Substitutions in a minibinder against the Nitrosomonas sensory rhodopsin transducer

A phenylalanine set between two prolines marked the binding site on the target, the sensory rhodopsin transducer from Nitrosomonas. It lay in a largely nonpolar loop, with several acidic residues nearby. All structures and binding outcomes described here were computed, and no affinity measurement supported them.

Target sequence: MQAIGKKKWVIPAGHIPLQTTGKEPDFLSQDRIAILNTGMSTVKLKLTVYHPDQEPIENYFFEIKGQRLRKIRINDLIDPFPVFLATDYALVIEAEHEVIIQFLRMNTGHKNVAIMGTMAYGTDG

Starting binder, 88 residues: NQALQQLRHVLRQAMSRPEILESFRRFLQNMGIPPDVVEEVIEILKSSKSVDEAIDRLAERFPDIFGNGGENFLKATLEYKPKYLKRQ

This is the structural model for those sequences.
Amino acid sequence: MQAIGKKKWVIPAGHIPLQTTGKEPDFLSQDRIAILNTGMSTVKLKLTVYHPDQEPIENYFFEIKGQRLRKIRINDLIDPFPVFLATDYALVIEAEHEVIIQFLRMNTGHKNVAIMGTMAYGTDG
Amino acid sequence: NQALQQLRHVLRQAMSRPEILESFRRFLQNMGIPPDVVEEVIEILKSSKSVDEAIDRLAERFPDIFGNGGENFLKATLEYKPKYLKRQ
């Protein structure tokens, strides 16, 4: 069965707020991607993090086993460089095989919880 | 203090799971921190009961890296340029 999705994905509007009133893992303010591998084999992925006023930082590497999903919290990215709070960033994600990617943000730094989810932008180019 | 919040953020994530702790180890090594210092930092994180305890211990033991309310860590991190900065 051929894998569903695209090999290249973009999320242009990341931001993890400085304030959080919640506890790990459920209520920490967070940005997250969910990646679905519908293919039979393990897929390798590379993330590149872009910033408004800095050069991009490349080579965040991940794998997802065949016919599995993986959720990656952007807060947890440290190697090669930590993604800081209260800083705009964008993601470009390149996969060896087709995947499907969703982006989610949860802000618990206010008196109410705010949640947003969107599909990442999939592209062939 | 935003610098302290960034240090707390990084240490909180590193202390939350073993694979993230290993990411932090590699980051410190790549910044050029001596291997014996890196290992002592990791041991402090493993033996601390909370992120705030870890911050206090690191700031006391390695003030040049972790002191001054997180400012030293933030400055060192922002001056670091990973060898993978550009595709060209």
């Amino acid at each position: 069965m051929q894998a569903i999705g695209k090999k290249k994905w973009v999320i242009p509007a990341g931001h993890i707020p400085l304030q959080t009133t919640g506890k790990e893992p459920d209520f920490l303010s967070q940005d997250r991607i969910a990646i679905l591998n519908t293919g039979m084999s393990t897929v390798k992925l590379k993330l590149t993090v872009y910033h408004p006023d800095q050069e991009p930082i490349e080579n965040y590497f991940f794998e997802i086993k065949g016919q599995r999903l993986r959720k990656i919290r952007i807060n947890d990215l440290i190697d090669p460089f930590p993604v800081f709070l209260a800083t705009d960033y964008a993601l470009v994600i390149e996969a060896e095989h087709e995947v499907i990617i969703q982006f989610l943000r949860m802000n618990t730094g206010h008196k109410n919880v705010a949640i947003m989810g969107t599909m990442a932008y999939g592209t062939d180019g | 203090n935003q610098a302290l919040q960034q240090l707390r953020h990084v240490l909180r994530q590193a202390m939350s799971r073993p694979e993230i702790l290993e990411s932090f180890r590699r980051f410190l090594q790549n910044m050029g921190i001596p291997p014996d210092v890196v290992e002592e930092v990791i041991e402090i994180l493993k033996s601390s009961k909370s992120v705030d305890e870890a911050i206090d211990r690191l700031a006391e033991r390695f003030p040049d890296i972790f002191g001054n309310g997180g400012e030293n860590f933030l400055k060192a991190t922002l001056e670091y340029k990973p060898k993978y900065l550009k595709r060209q």

The binder met the target mainly through helices 1, 2 and 5, which covered the target's Asn75 to Leu85 stretch and reached toward its Glu24 and Glu58. Each variant was made from the best design so far, called the baseline, and compared with it. Substitutions always refer to the binder.

1. Per the model, Q6I, S16K and K86H together moved binding sharply downward. The variant had no reliable pose, so its contacts could not be read. In the baseline, Gln6 of helix 1 had rested on the target's Phe84 and Leu85 and hydrogen-bonded to the Leu85 backbone, which an isoleucine side chain cannot do. Ser16 (helix 1) and Lys86 (helix 5) had only grazed the target. The starting design remained the baseline.

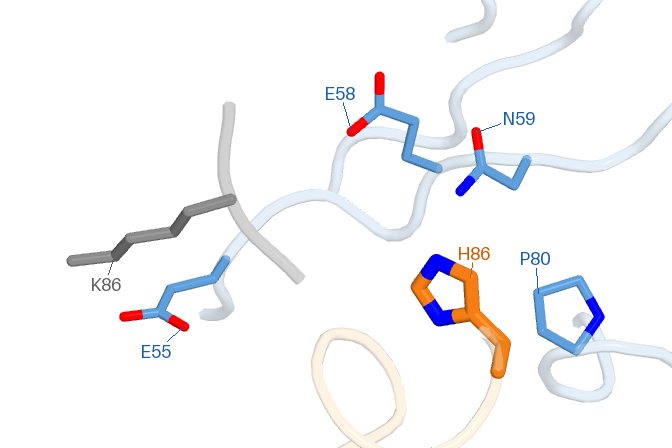
K86H near target Glu55, Glu58 and Asn59, with the variant laid onto the earlier pose, the old side chain gray, the new one orange and target residues blue. Each close-up shows one of several predicted models, with close polar atoms joined by dashes; the description keeps to bonds found in a majority of the models.

2. Taken alone, Q13K was expected to bind much less tightly than the baseline and was dropped. Gln13 of helix 1 had lain against the target's Asn75 and Asp76, hydrogen-bonding to the latter. Lysine formed salt bridges with target Glu24 and Asp76 but approached the like-charged Arg73, while binder Arg12 lost contact with target Leu28. These mixed changes did not readily explain so large a loss.

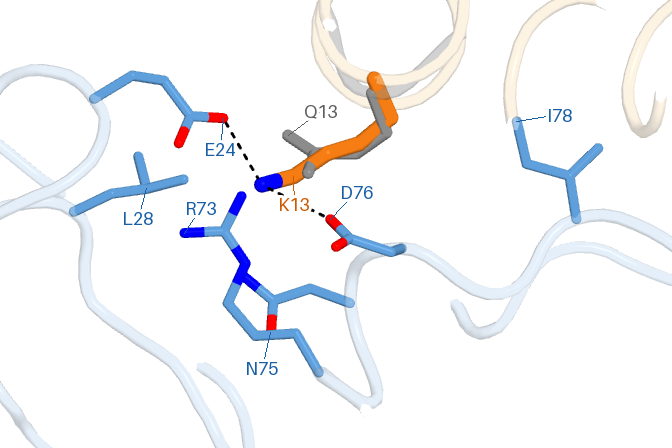
Q13K among target Glu24, Arg73, Asn75 and Asp76.

3. In the prediction, R26Y, Y80F and Y84R rendered the binder about as sticky as before, and none was kept. In helix 2, Tyr26 still touched the target's Asp79 but could not retain arginine's salt bridge. In helix 5, binder Phe80 settled against target Phe81, and Arg84 exchanged tyrosine's contacts with target Glu58 and Asn59 for a salt bridge to Glu55. Gains and losses may have cancelled.

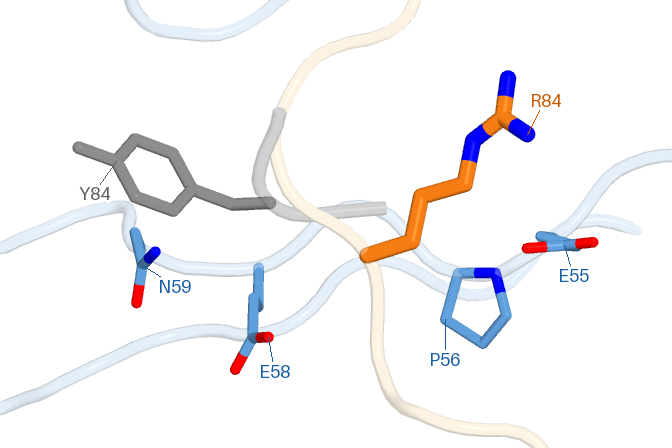
Y84R beside target Glu55, Glu58 and Asn59.

4. Modelled binding after L85M moved neither up nor down appreciably, and the baseline stood. Leu85 of helix 5 had skimmed the target's Glu55 to Ile57, whereas methionine lay more fully against Glu55. Nonpolar contact with a charged loop residue presumably offered little.

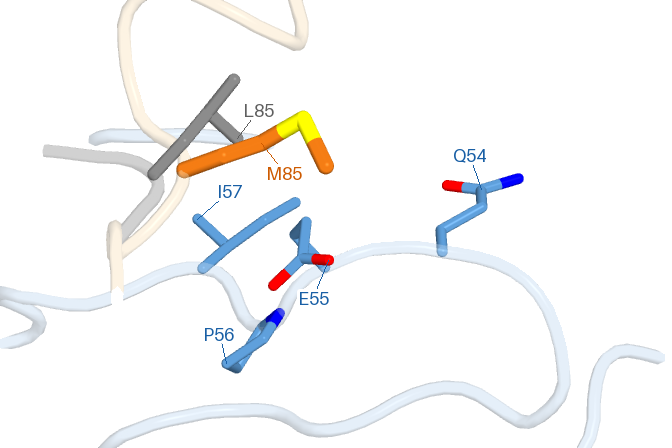
L85M beside target Glu55, Pro56 and Ile57.

5. On its own, R87H was predicted to bind about as tightly as the baseline and was not adopted. Arg87, at the end of helix 5, had formed a salt bridge with the target's Glu58, and histidine made no lasting contact. This peripheral ion pair therefore seemed dispensable.

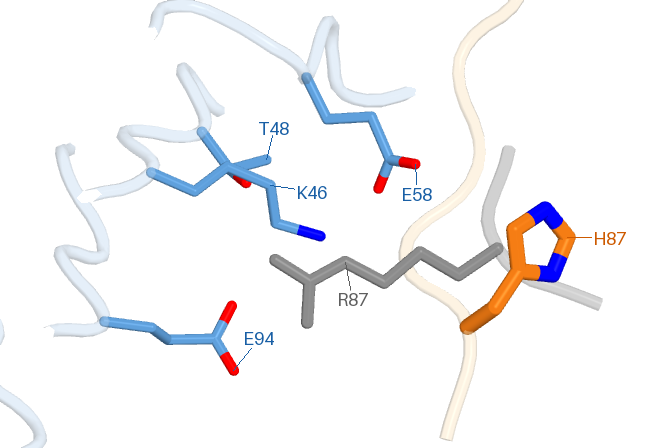
R87H near target Glu58.

6. R12Y, Y80Q and R87E rendered the modelled binder less sticky and were discarded. Tyr12 in helix 1 kept arginine's contacts with the target's Glu24 and Leu28, though without the positive charge. Gln80 remained marginal, and Glu87 lost the bridge to target Glu58. Removing two arginines and adding an acid may have suited this acidic surface poorly, but no single cause was isolated.

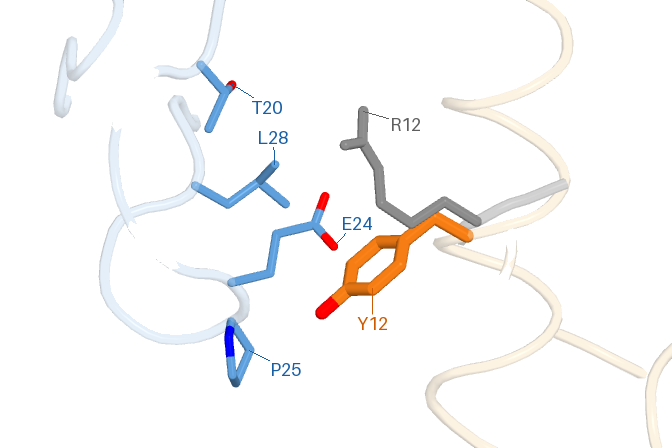
R12Y beside target Glu24 and Leu28.

7. Per the model, R17I moved binding downward, so arginine stayed. From the loop after helix 1, Arg17 had paired with the target's Asp76, whereas isoleucine found no stable partner. New salt bridges from binder Arg12 to target Glu24 and binder Glu19 to target Arg70 apparently did not compensate.

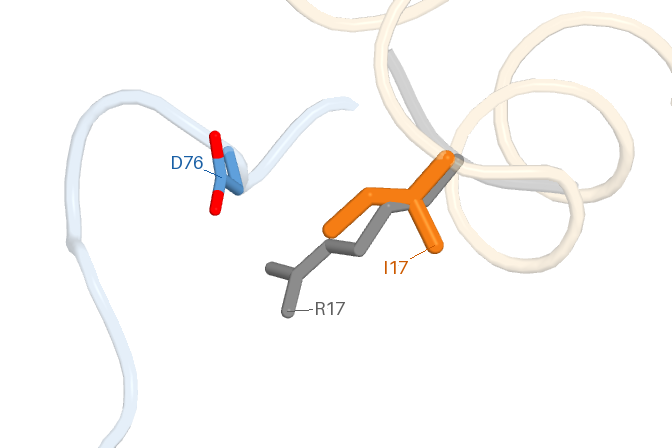
R17I near target Asp76.

8. The I20K variant was expected to bind far less tightly and was set aside. Ile20 of helix 2 had nestled against the target's Asp76 and Ile78. Lysine kept both contacts and added a hydrogen bond to the Asp76 backbone, while several neighbouring contacts shifted. Placing a charge against nonpolar Ile78, with no salt bridge to offset it, probably cost more than the new bond returned.

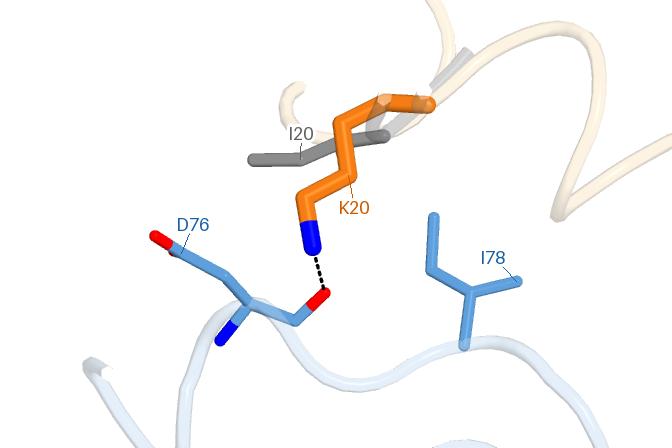
I20K against target Asp76 and Ile78.

9. In the prediction, Q5I, F27S and Y84F rendered the binder much less sticky, and none was retained. Ile5 in helix 1 preserved the contact with the target's Leu18. Phe27 of helix 2 had covered target Ile78, Phe81 and Pro82, a patch that serine hardly reached. Binder Phe84 also loosened from target Glu58 and Asn59. Loss of the Phe27 ring was a plausible cause, though not separately tested.

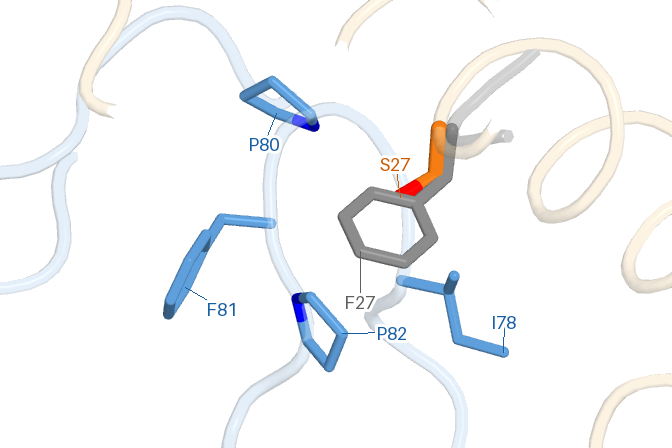
F27S facing target Ile78, Pro80, Phe81 and Pro82.

10. Computed binding after K86H alone was essentially unmoved, and the baseline was unchanged. Both lysine and histidine only brushed the target near Glu58. The loss in variant 1 thus more likely arose from Q6I, S16K or their combination.

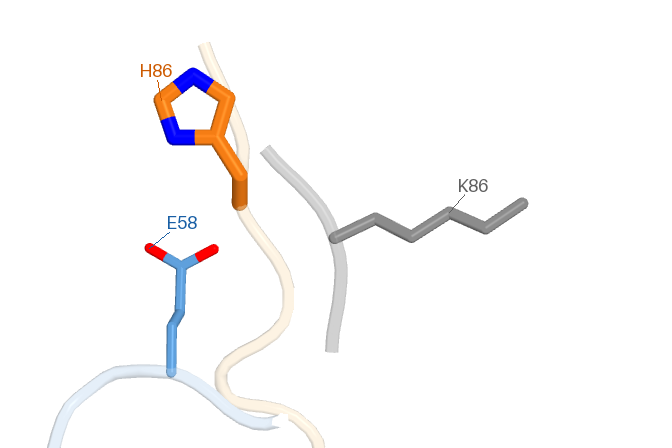
K86H near target Glu58, with the old binder laid onto the new pose.

11. Taken alone, K81R was predicted to bind more tightly and became the new baseline. Lys81 of helix 5 had made no persistent contact. Arginine hydrogen-bonded to the target's Gln54 and lay against both Gln54 and Phe81, and binder Tyr84 gained contact with target Ile57. The flat guanidinium group, able to donate hydrogen bonds and rest against a ring, seemed well matched to this mixed surface.

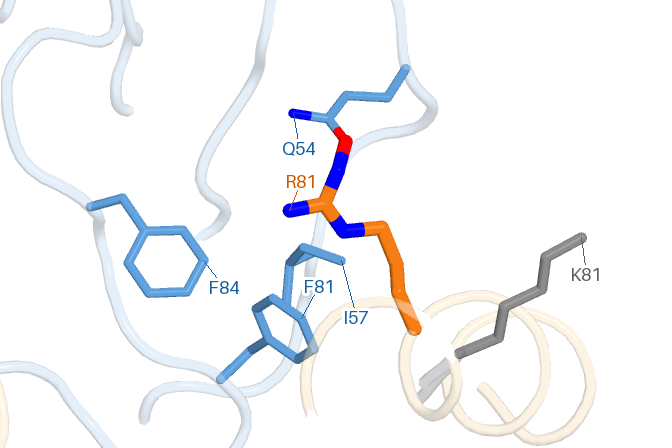
K81R among target Gln54, Ile57, Phe81 and Phe84.

12. Q5L, Q13Y and R81W rendered the modelled binder far less sticky and were not carried forward. Leu5 still met the target's Leu18. Tyr13 hydrogen-bonded to target Asn75 but abandoned Asp76. Trp81 spread across target His51, Gln54, Ile57, Phe81 and Phe84, yet lost the hydrogen bond to Gln54. Binder residues 6, 9 and 10 also shed contacts, suggesting that the added bulk unseated helix 1.

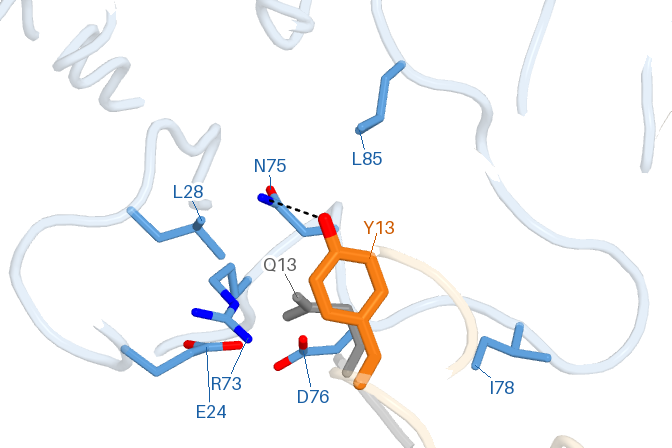
Q13Y near target Asn75 and Asp76.

13. Per the model, H9V moved binding steeply downward, and histidine was retained. His9 of helix 1 had bridged the target's Asn75 and Leu85 while hydrogen-bonding to the backbone of Val83. Valine kept only the Leu85 contact, probably because it lacked both the reach and the polar ring nitrogens.

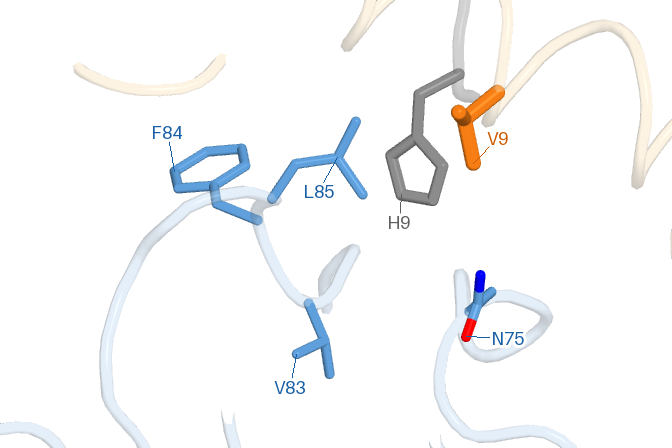
H9V near target Asn75, Val83 and Leu85.

14. Taken together, Q5E, A14G and L85I were expected to bind less tightly, and the baseline stood. Glu5 kept contact with the target's Leu18, and position 14 stayed marginal to Ile78, although glycine may have destabilized helix 1. Binder Ile85 gave up leucine's packing on target Glu55 and Ile57, and neighbouring Tyr84 lost several contacts. The individual effects were not separable.

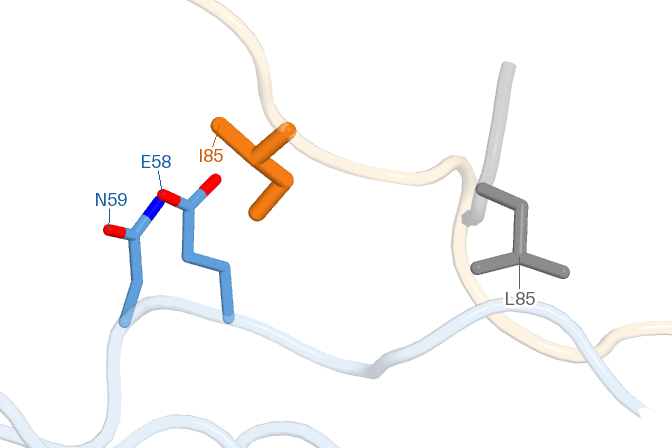
L85I near target Glu58 and Asn59, with the old binder laid onto the new pose.

15. In the prediction, T77I rendered the binder no more or less sticky to any clear degree, and it was not kept. At this helix 5 position, threonine and isoleucine both lay against the target's Phe81 and Phe84. Either branched side chain apparently sufficed, with no evident reward for greater hydrophobicity.

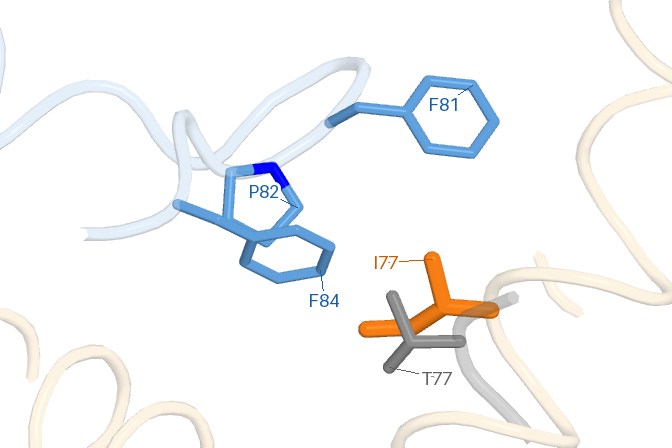
T77I against target Phe81, Pro82 and Phe84.

16. Modelled binding after Q2Y, V10I and Q13R moved upward, and all three helix 1 substitutions entered the baseline alongside K81R. Tyr2 only skirted the target, and Ile10 kept valine's contact with target Pro82 but not Ile78. Arg13 formed salt bridges with target Glu24 and Asp76, retained Asn75 and took over Leu28 from binder Arg12. Lysine had made the same bridges and also neared target Arg73, so charge alone could not explain the contrast with variant 2. Arginine's broader packing may have helped, as may the accompanying substitutions.

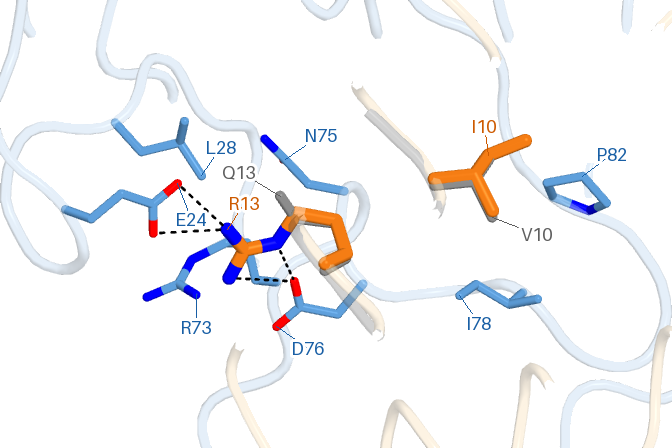
Q13R and V10I near target Glu24, Leu28, Arg73, Asp76 and Pro82.

17. Taken alone, Y80S was predicted to bind about as tightly as the baseline and was not adopted. Tyr80 of helix 5 had leaned on the target's Phe81, which serine scarcely touched, and binder Tyr84 and Leu85 lost contact with target Ile57. These contacts appeared to contribute little.

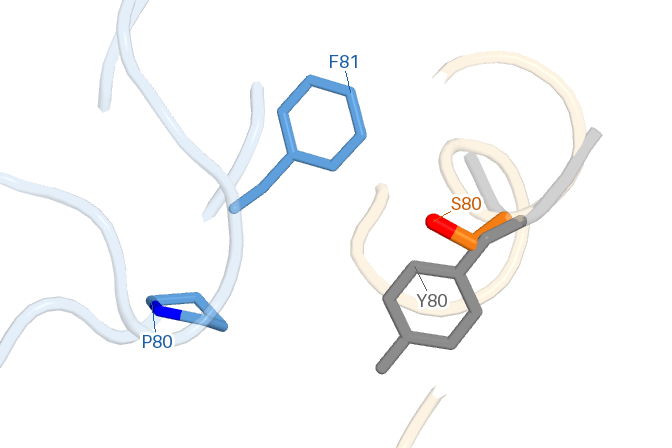
Y80S beside target Pro80 and Phe81.

18. F27M, Y84N and Q88M rendered the modelled binder much less sticky and were discarded. Met27 retained the target's Ile78 and Pro82 but lost Pro80 and Phe81. Asn84 and the terminal Met88 made no lasting contact, forfeiting hydrogen bonds to the target's Pro56 to Asn59 loop. As in variant 9, both binder rings' positions had changed, so neither could be singled out.

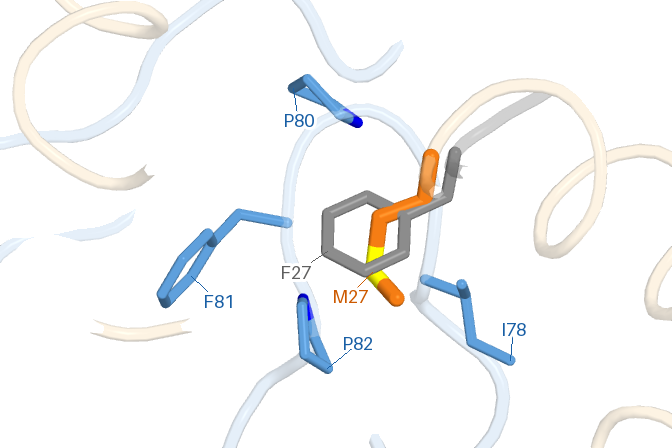
F27M facing target Ile78, Pro80, Phe81 and Pro82.

19. Per the model, H9S moved binding downward and was not kept. Like valine, serine touched only the target's Leu85, losing Asn75 and the hydrogen bond to Val83. Binder Arg13 also lost its bridge to target Asp76. A small polar group seemed unable to replace histidine's reach.

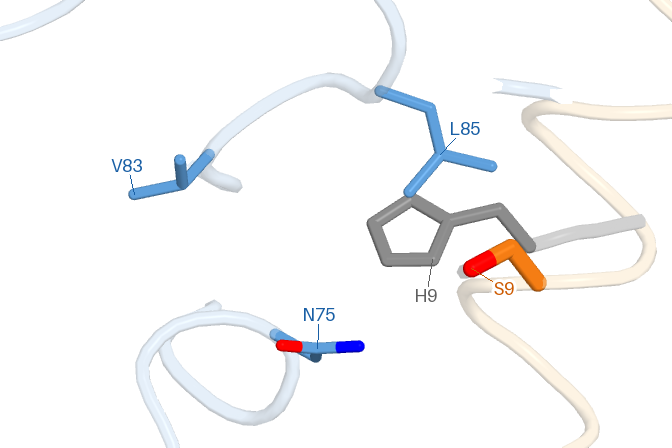
H9S near target Asn75, Val83 and Leu85.

The best design overall was variant 16, carrying Q2Y, V10I, Q13R and K81R. It was predicted to bind far better than the starting design, with a confidently modelled interface.

Final binder: NYALQQLRHILRRAMSRPEILESFRRFLQNMGIPPDVVEEVIEILKSSKSVDEAIDRLAERFPDIFGNGGENFLKATLEYRPKYLKRQ

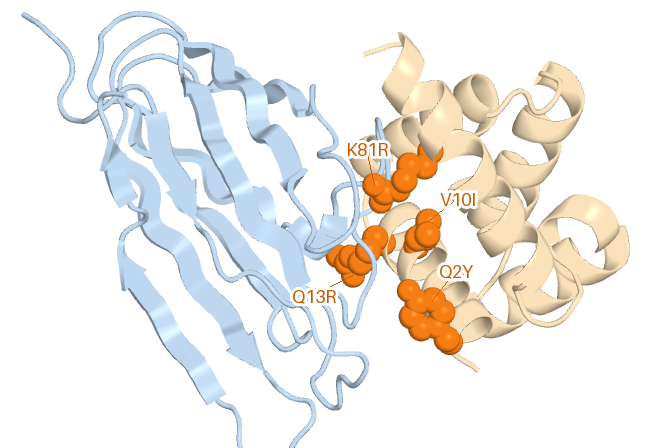
The final complex, with the target pale blue, the binder pale orange and side chains differing from the start shown as orange spheres.

The predictions favored nonpolar cover over the target's Ile78 to Phe84 loop, supplied by binder Ile10, Ile20, Phe24, Phe27 and Leu74, with threonine or isoleucine at 77. Around this patch they favored precise polar contacts: His9 to the target's Val83 backbone and Arg81 to its Gln54 and Phe81. Gln6, bonded to the target's Leu85 backbone, and Arg13, between its Glu24 and Asp76, also belonged to the preferred interface, although neither choice was tested alone. Arginine was preferred to isoleucine at 17, even though its salt bridge was not among the final contacts.

The clearest things to avoid were lysine at binder position 20, lysine as a lone change at 13, and small side chains at 9. Replacing Phe27 also accompanied large predicted losses, always alongside other substitutions. Binder positions 80, 86 and 87 tolerated the single changes tried, and an added contact or salt bridge did not by itself ensure better predicted binding.